# Mutating a minibinder against a polyketide cyclase fold

The binder covers a largely hydrophobic surface where the target's strands meet its flanking helices, with lysines, arginines and serines around the rim. The target is a Paracoccaceae protein of the polyketide cyclase/dehydrase and lipid transport family, and the 67-residue binder meets it with two helices and their connecting loop. All structures and effects on binding here are computer predictions, not laboratory measurements.

Target sequence: MKFSAKQDIEAPLDFVWQEVIDFDHFERMAVRRGAEVERIDHQKRPGAGMGWRLRFAYKGKPRKVLLRISELSPPNALDLDLDSPSVAGGVRLELLSLAPKRTRVLLVAETRPKTIAARLLIQSLRLVKGRTQRKLDGQMGKFAKMIEERWRESAG

Starting binder: SLEALLKFLDKRFEEFDRLLNEFGDDPNFMVKVFTTFLGLEIFVDDFVDFLEEVAEDNSDDEEEEEE

A model of the two together, with the target as the first chain:
Amino acid sequence: MKFSAKQDIEAPLDFVWQEVIDFDHFERMAVRRGAEVERIDHQKRPGAGMGWRLRFAYKGKPRKVLLRISELSPPNALDLDLDSPSVAGGVRLELLSLAPKRTRVLLVAETRPKTIAARLLIQSLRLVKGRTQRKLDGQMGKFAKMIEERWRESAG
Amino acid sequence: SLEALLKFLDKRFEEFDRLLNEFGDDPNFMVKVFTTFLGLEIFVDDFVDFLEEVAEDNSDDEEEEEE
């Protein structure tokens, strides 16, 4: 099942890019929320092959998620592979400069079931695809607002 | 039934919102990707329970209706 979204951000391309690739913040947040975070690579610099295995307890059950960078092309593109026991997925984010202080974000997300239950659920989600799209668009909007606020504060 | 499925989906979207808030309204891109994917995994887990409940209820109801 595949979704796409578009969001314009009133900030320069390079500023938006730095916010996207803030992997250190991601790691700190995960640890702060009680996750065990293990790097699955030995790379000292960000790039394809860099990844994280996260393990934590949620709702009384152990949970695990694997995230891996499949492409990192600064300052324009990031591809992620995601894996869990029931579902695999991919996310591609692209940045386009529309103007010196305006950037377009293009997102494509895909989910692939690994179990029969996951397949049935994903098929059932087609009944409410519009609601899923609205939620994605809303999250993209929150991301954009944060970046725009940070840009205004830094540019001051 | 279709109504039961739609009600299940609606409840799970509400719980997904709570998950996003629990990981802290954090606008970091990687955090949102991680949280969304985690939510989907949990969604599958709950869906298994839903399917089991529907199967049990239908078996009990069908037995009564056949009588």
């Amino acid at each position: 099942m595949k979704f796409s979204a578009k969001q314009d951000i009133e900030a320069p391309l390079d500023f938006v890019w730095q916010e996207v690739i803030d992997f250190d913040h991601f790691e700190r947040m995960a640890v702060r929320r009680g996750a065990e975070v293990e790097r699955i690579d030995h790379q000292k610099r960000p790039g394809a092959g860099m990844g994280w295995r996260l393990r934590f307890a949620y709702k009384g059950k152990p949970r695990k998620v694997l995230l891996r960078i499949s492409e990192l092309s600064p300052p324009n593109a990031l591809d992620l592979d995601l894996d869990s026991p029931s579902v695999a997925g991919g996310v591609r984010l692209e940045l386009l400069s529309l103007a010196p202080k305006r950037t377009r974000v293009l997102l494509v997300a895909e989910t692939r079931p690994k179990t029969i239950a996951a397949r049935l659920l994903i098929q059932s989600l087609r009944l409410v695809k519009g609601r899923t799209q609205r939620k994605l668009d809303g999250q993209m909007g929150k991301f954009a607002k944060m970046i725009e606020e940070r840009w205004r504060e830094s540019a001051g | 039934s279709l109504e039961a499925l739609l009600k299940f989906l609606d409840k799970r979207f509400e719980e997904f919102d709570r998950l996003l808030n629990e990981f802290g309204d954090d606008p970091n891109f990687m955090v949102k990707v991680f949280t969304t994917f985690l939510g989907l995994e949990i969604f599958v887990d709950d869906f298994v329970d839903f399917l089991e409940e529907v199967a049990e209820d239908n078996s009990d109801d069908e037995e009564e209706e056949e009588e």

Mutations are always in the binder. Each variant is built on the baseline, the best design so far, and compared with it.

1. Val44, in the binder's second helix, nestles among target Ser86, Ala117, Ala118 and Leu121. Does Val44Leu make the binder less effective? Yes, the prediction is weaker binding. Leucine keeps only Ala118 and Leu121, and nearby binder Glu41 loses a hydrogen bond to target Ser86. The site may be too snug for a longer side chain.

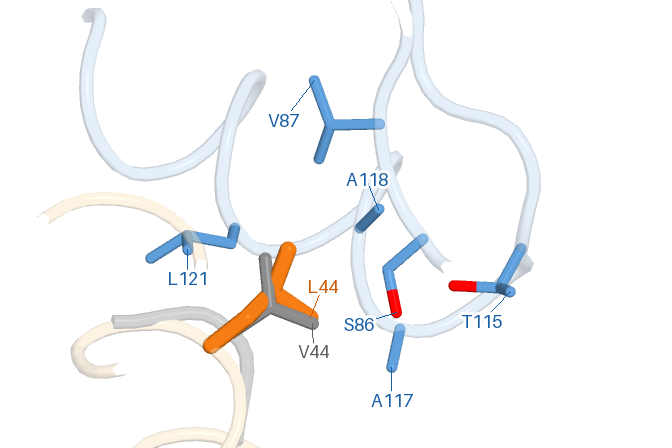
Val44Leu near target Ser86, Ala117, Ala118 and Leu121, with the old side chain gray, the new one orange and target residues blue. In every panel, a dashed line is a polar contact in that particular model; the text goes by what most predictions agree on, which may be fewer bonds.

2. In the first helix, Leu5 touches target Ser124 and Leu127; in the second, Phe37 lies against target Val65, Leu82, Ser84, Val87 and their neighbors. Do Leu5Tyr and Phe37Tyr weaken or strengthen binding? They weaken it, in the model. The tyrosines hydrogen-bond to target Ser124 and the Glu110 backbone, but give up Leu127 and Val65. Those bonds may not repay the lost hydrophobic contact, though either mutation could be responsible.

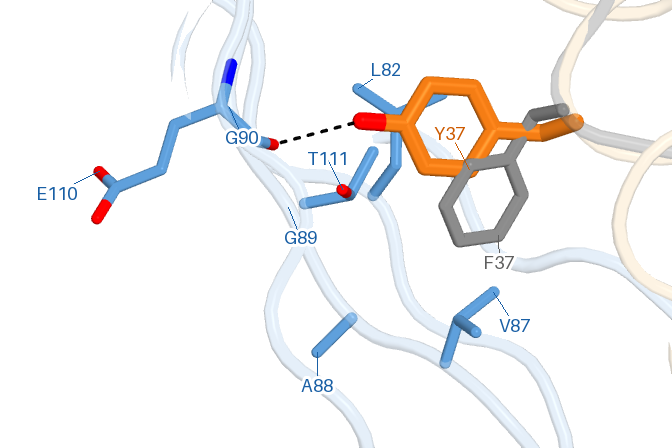
Phe37Tyr among target Leu82, Val87, Gly89, Glu110 and Thr111.

3. Glu22, late in the first helix, touches target Tyr58 and makes a backbone hydrogen bond to target Arg33. Is Glu22Met likely to gain or lose affinity? It is predicted to gain. Methionine lies against both Phe56 and Tyr58 of the target, and binder Phe23 now reaches Phe56 too. A flexible, nonpolar chain probably suits these aromatic rings better than a carboxylate does. Glu22Met joins the baseline.

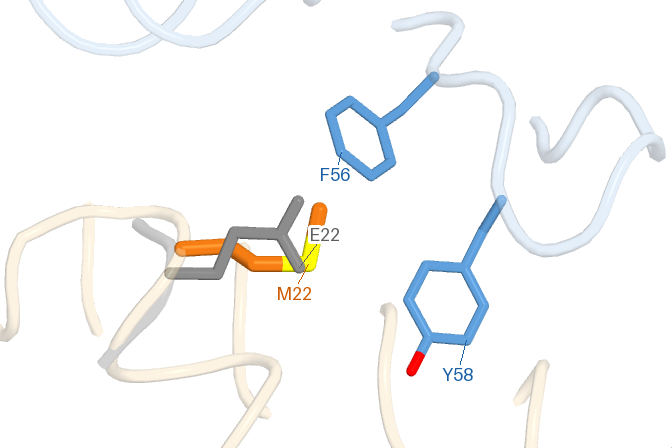
Glu22Met beside target Phe56 and Tyr58.

4. Glu41, in the second helix, hydrogen-bonds to target Ser84 and Ser86, including the latter's backbone. Is Glu41Tyr a weaker or stronger partner? Weaker, the prediction suggests. The ring touches target Arg63, Ser84 and Pro85, but the hydrogen bonds vanish. A carboxylate can accept several at once, which likely explains its fit to this serine-rich turn.

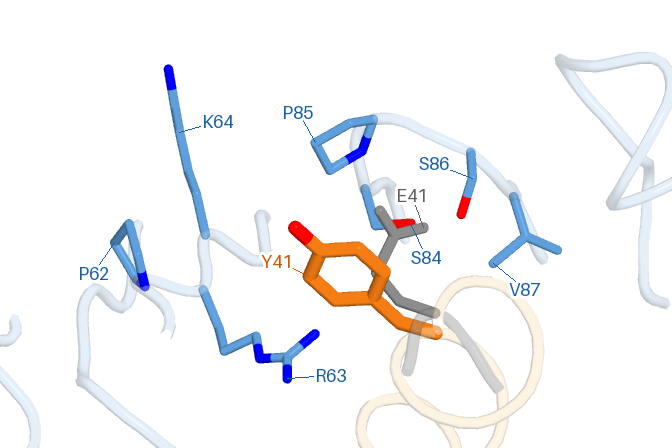
Glu41Tyr near target Arg63, Ser84, Pro85 and Ser86.

5. Phe37 spreads across the target's strands, while Val48 only grazes target Ala117. Do Phe37Leu and Val48Leu bring stronger binding? No, predicted binding about matches the baseline, which stays unchanged. Leu37 retains target Val65, Leu82 and Ser84, and Leu48 settles against Ala117. The ring at 37 may be dispensable, unless the mutations offset each other.

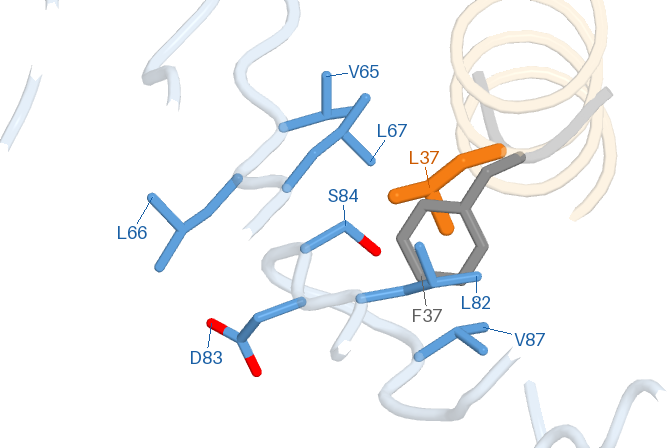
Phe37Leu with target Val65, Leu82, Ser84 and Val87.

6. Leu38, midway along the second helix, rests against target Phe56, Arg63 and Val65. Does Leu38Asp make the binder less effective? Yes, as modelled. Aspartate forms a salt bridge with Arg63 but leaves Val65, and binder Met22 loses target Phe56. The cost of placing a charge in this greasy patch probably outweighs the new ion pair.

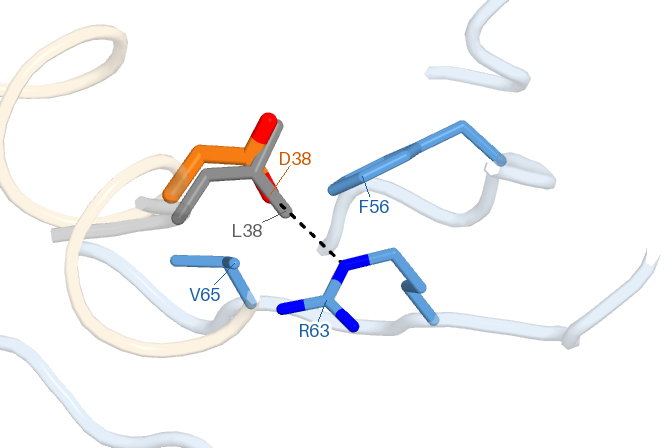
Leu38Asp with target Phe56, Arg63 and Val65.

7. Phe23, near the end of the first helix, touches target Arg33 and Phe56; Glu65, in the third helix, has no steady contact. Do Phe23Gln and Glu65Arg weaken or strengthen binding? They are predicted to weaken it. Gln23 has just a backbone hydrogen bond to Arg33, and binder Met22 slips off target Tyr58. Arg65 makes no lasting contact, so the lost ring is the likelier cause, though it is not isolated here.

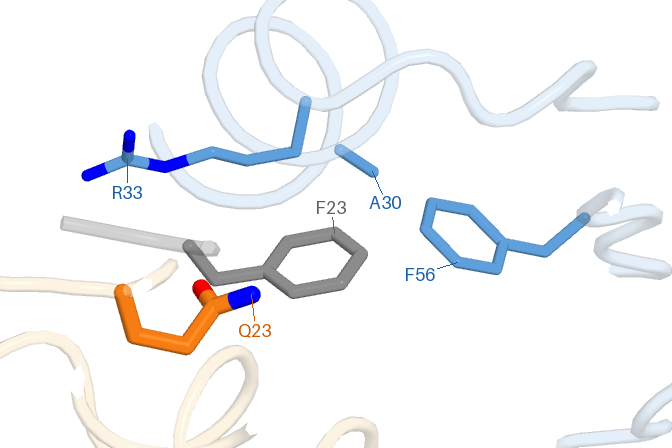
Phe23Gln near target Ala30, Arg33 and Phe56.

8. Is Phe23Ile, alone at that same site between target Arg33 and Phe56, likely to gain or lose affinity? The model expects a loss. Isoleucine also makes only a backbone hydrogen bond to Arg33. Being hydrophobic is apparently not enough: a broad ring may be needed to span the arginine and the phenylalanine.

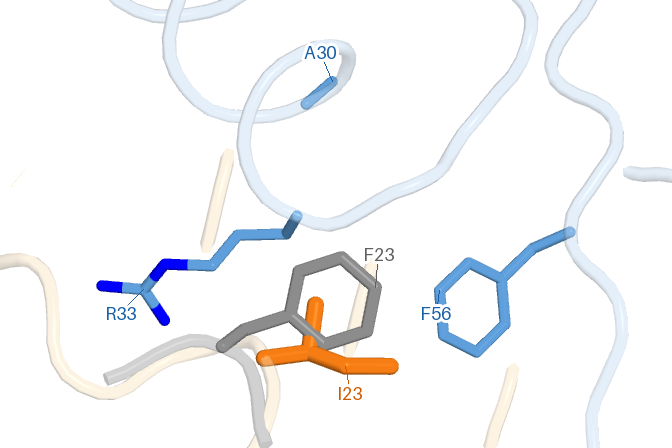
Phe23Ile near target Ala30, Arg33 and Phe56.

9. Met30, early in the second helix, reaches among the target's Phe23, Phe26, Trp52 and Leu80. Is Met30Glu a weaker or stronger partner? Weaker, by prediction. Glutamate keeps the phenylalanines but loses Trp52 and Leu80. This oily pocket seems to offer nothing to balance its charge.

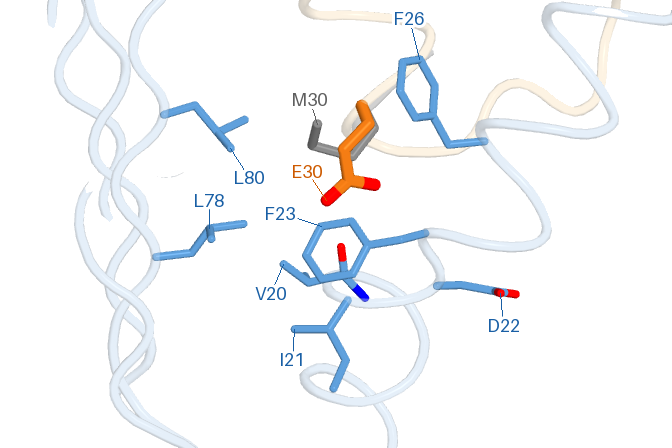
Met30Glu with target Phe23, Phe26 and Leu80.

10. Binder Phe23 spans target Arg33 and Phe56, and Asp45, in the second helix, forms salt bridges with target Lys61 and Arg63. Does Phe23Gln with Asp45Glu bring stronger binding? No, computed binding weakens. Gln23 touches only Arg33, Glu45 pairs only with Arg63, and binder Met22 loses both its aromatic partners. This fits the earlier results at 23, leaving the share due to Asp45Glu unknown.

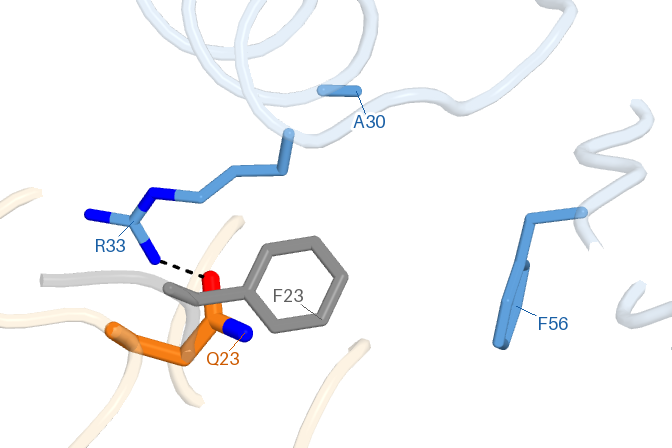
Phe23Gln, from the variant with Asp45Glu, near target Arg33 and Phe56.

11. Val44 sits between target Ser86 and the helix bearing Leu121; farther along, Leu51 brushes target Leu120. Do Val44Leu and Leu51Met make the binder less effective? Yes, according to the model. Leu44 keeps valine's partners this time, while Met51 has no steady contact. As with Val44Leu alone, binder Glu41 loses contact around target Pro85 and Ser86, hinting that leucine disturbs its neighbor.

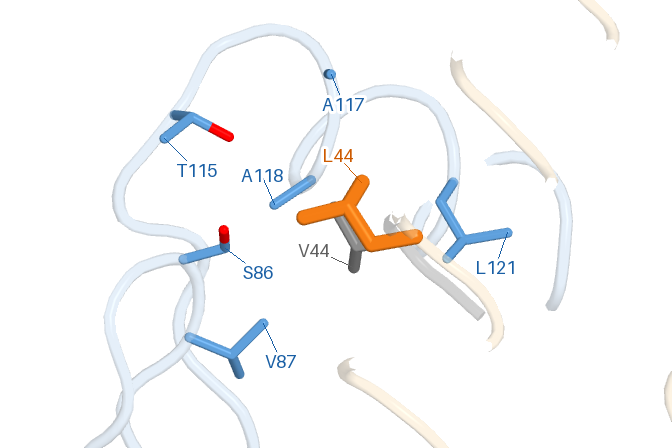
Val44Leu, from the variant with Leu51Met, near target Ser86, Ala117, Ala118 and Leu121.

12. Phe37 covers target Val65 and much of the stretch from Leu82 to Ala88, while terminal Glu67 has no steady partner. Do Phe37Ala and Glu67Asn weaken or strengthen binding? They strengthen it, in the prediction. Ala37 touches only Val65 and Leu82, and Asn67 stays free. Binder Phe29 and Val33 pick up target Val91 and Leu67, so the helix may seat differently. Yet the neutral Phe37Leu variant showed those gains too, so the contacts do not explain the result. Both mutations enter the baseline, with neither isolated as the cause.

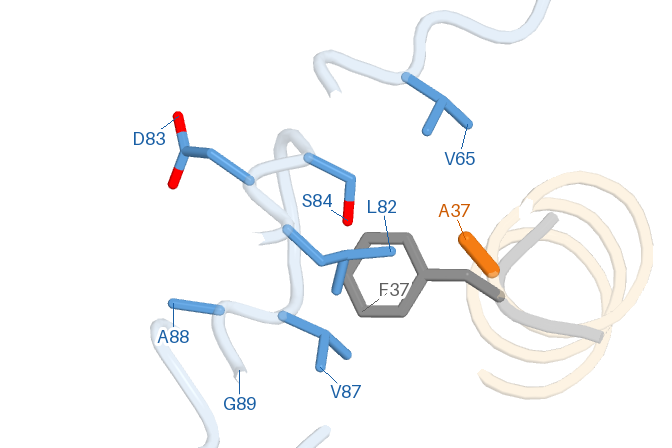
Phe37Ala with target Val65, Leu82, Ser84 and Val87.

13. In the second helix, Ile42 leans on target Tyr58 and Arg63, and Val44 occupies its niche by target Ala117. Is Ile42Lys with Val44Ile likely to gain or lose affinity? A loss is predicted. Lys42 brings positive charge beside target Lys59 and Arg63, binder Glu15 loses its bonds to Tyr58 and Lys59, and Ile44 leaves Ala117. Repulsion, crowding or both could be at work.

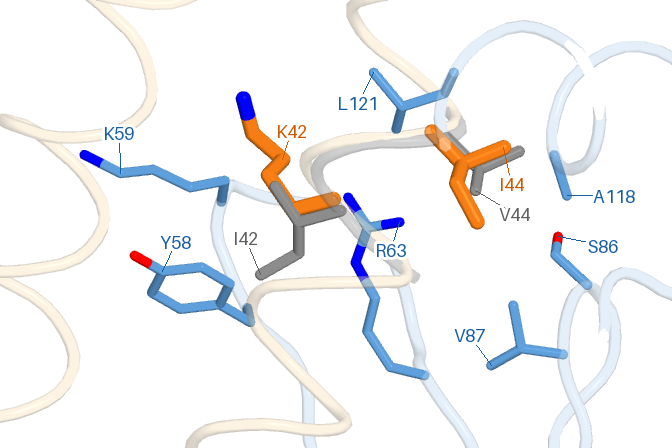
Ile42Lys and Val44Ile among target Tyr58, Lys59, Arg63, Ser86, Ala118 and Leu121.

14. Phe29 opens the second helix among target Leu78, Val91, Leu93 and Leu107, and Phe34 meets target Phe26, Leu54 and Val65. Is Phe29Pro with Phe34Asn a weaker or stronger partner? Far weaker, as computed. Pro29 reaches only target Val20 and Leu93, and Asn34 loses Val65. Removing both rings probably leaves the hydrophobic center underfilled, though their separate contributions are unknown.

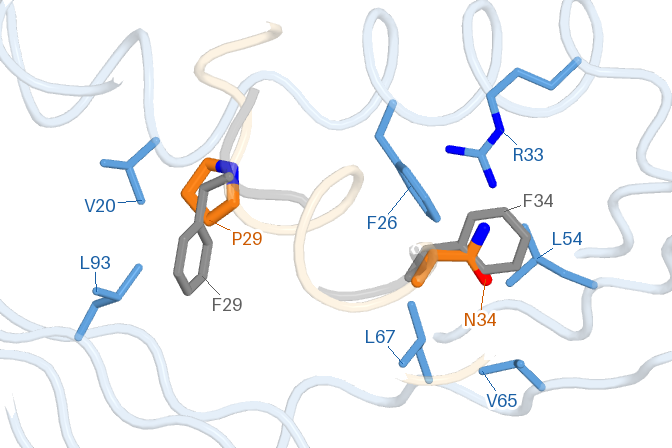
Phe29Pro and Phe34Asn among target Val20, Phe26, Leu54, Val65 and Leu93.

15. Asn21, in the first helix, skims target Arg33, and Leu51 makes only glancing contact with target Leu120. Do Asn21Lys and Leu51Arg bring stronger binding? Yes, stronger binding is predicted. Arg51 lies against Leu120, while Lys21 has no steady partner. Arginine's long stem may cover the leucine while its charge stays in water, and both mutations temper the binder's strongly negative charge. Neither can be credited alone, and both are carried forward.

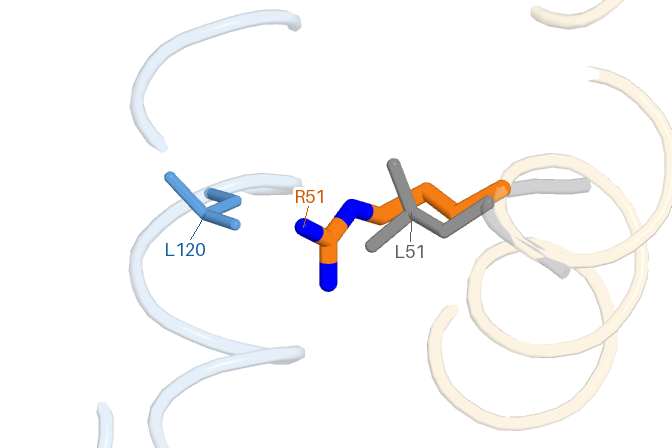
Leu51Arg beside target Leu120.

16. Leu9, in the first helix, touches target Ser124 and Val128, and Pro27, in the connecting loop, touches target Met146. Do Leu9Glu and Pro27Val make the binder less effective? Yes, far less in the model. Glu9 hydrogen-bonds to Ser124 and still meets Val128, and Val27 keeps Met146, so the contacts hardly explain so large a drop. A partly buried charge or a loop loosened without proline might contribute.

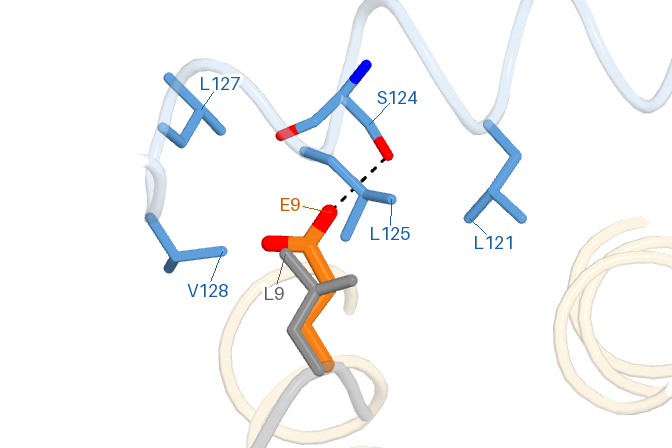
Leu9Glu near target Ser124, Leu125, Leu127 and Val128.

17. Asn28, in the same loop, touches target His25 and hydrogen-bonds to the backbone of target Asp22; Val54 has no steady contact. Do Asn28Ser and Val54Met weaken or strengthen binding? Neither: predicted binding holds about steady, and the baseline stands. Ser28 only brushes target His25, Phe143 and Met146, and Met54 finds no lasting partner. The lost hydrogen bond may matter little, or be offset by binder Phe29 regaining target Phe143.

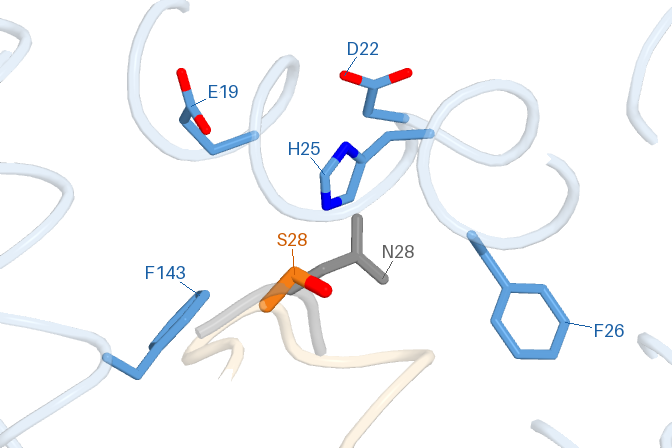
Asn28Ser near target Asp22, His25 and Phe143.

The best design overall comes from variant 15 and carries Asn21Lys, Glu22Met, Phe37Ala, Leu51Arg and Glu67Asn. It is predicted to bind far better than the starting design, with a confidently modelled interface.

Final binder: SLEALLKFLDKRFEEFDRLLKMFGDDPNFMVKVFTTALGLEIFVDDFVDFREEVAEDNSDDEEEEEN

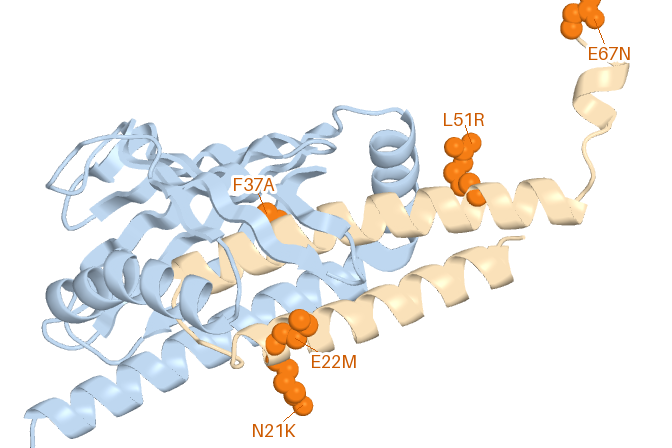
The final complex, with the target pale blue, the binder pale orange and side chains that differ from the start shown as orange spheres.

So what does this target want? The predictions favor a hydrophobic center, with binder Phe29, Met30, Phe34 and Leu38 filling the space over the target's strands. Beside it, they favor methionine at 22 and phenylalanine at 23 against target Phe56, Tyr58 and Arg33. Bigger is not always better: the best design has alanine at 37, and every variant that enlarges Val44 fares worse.

At the rim, the predictions favor glutamate at 41 for target Ser84 and Ser86. The best design also keeps acidic side chains at 10, 15, 17 and 45 opposite the target's arginines and lysines, though none of these is tested alone. Paired mutations lend more tentative support to Leu5, Leu9, Pro27, Ile42 and Arg51. The changes to avoid, by these predictions, are acids at 30 or 38, the loss of the ring at 23, and the removal of the rings at 29 and 34 together. A new hydrogen bond or salt bridge does not appear to make up for a disturbed hydrophobic fit.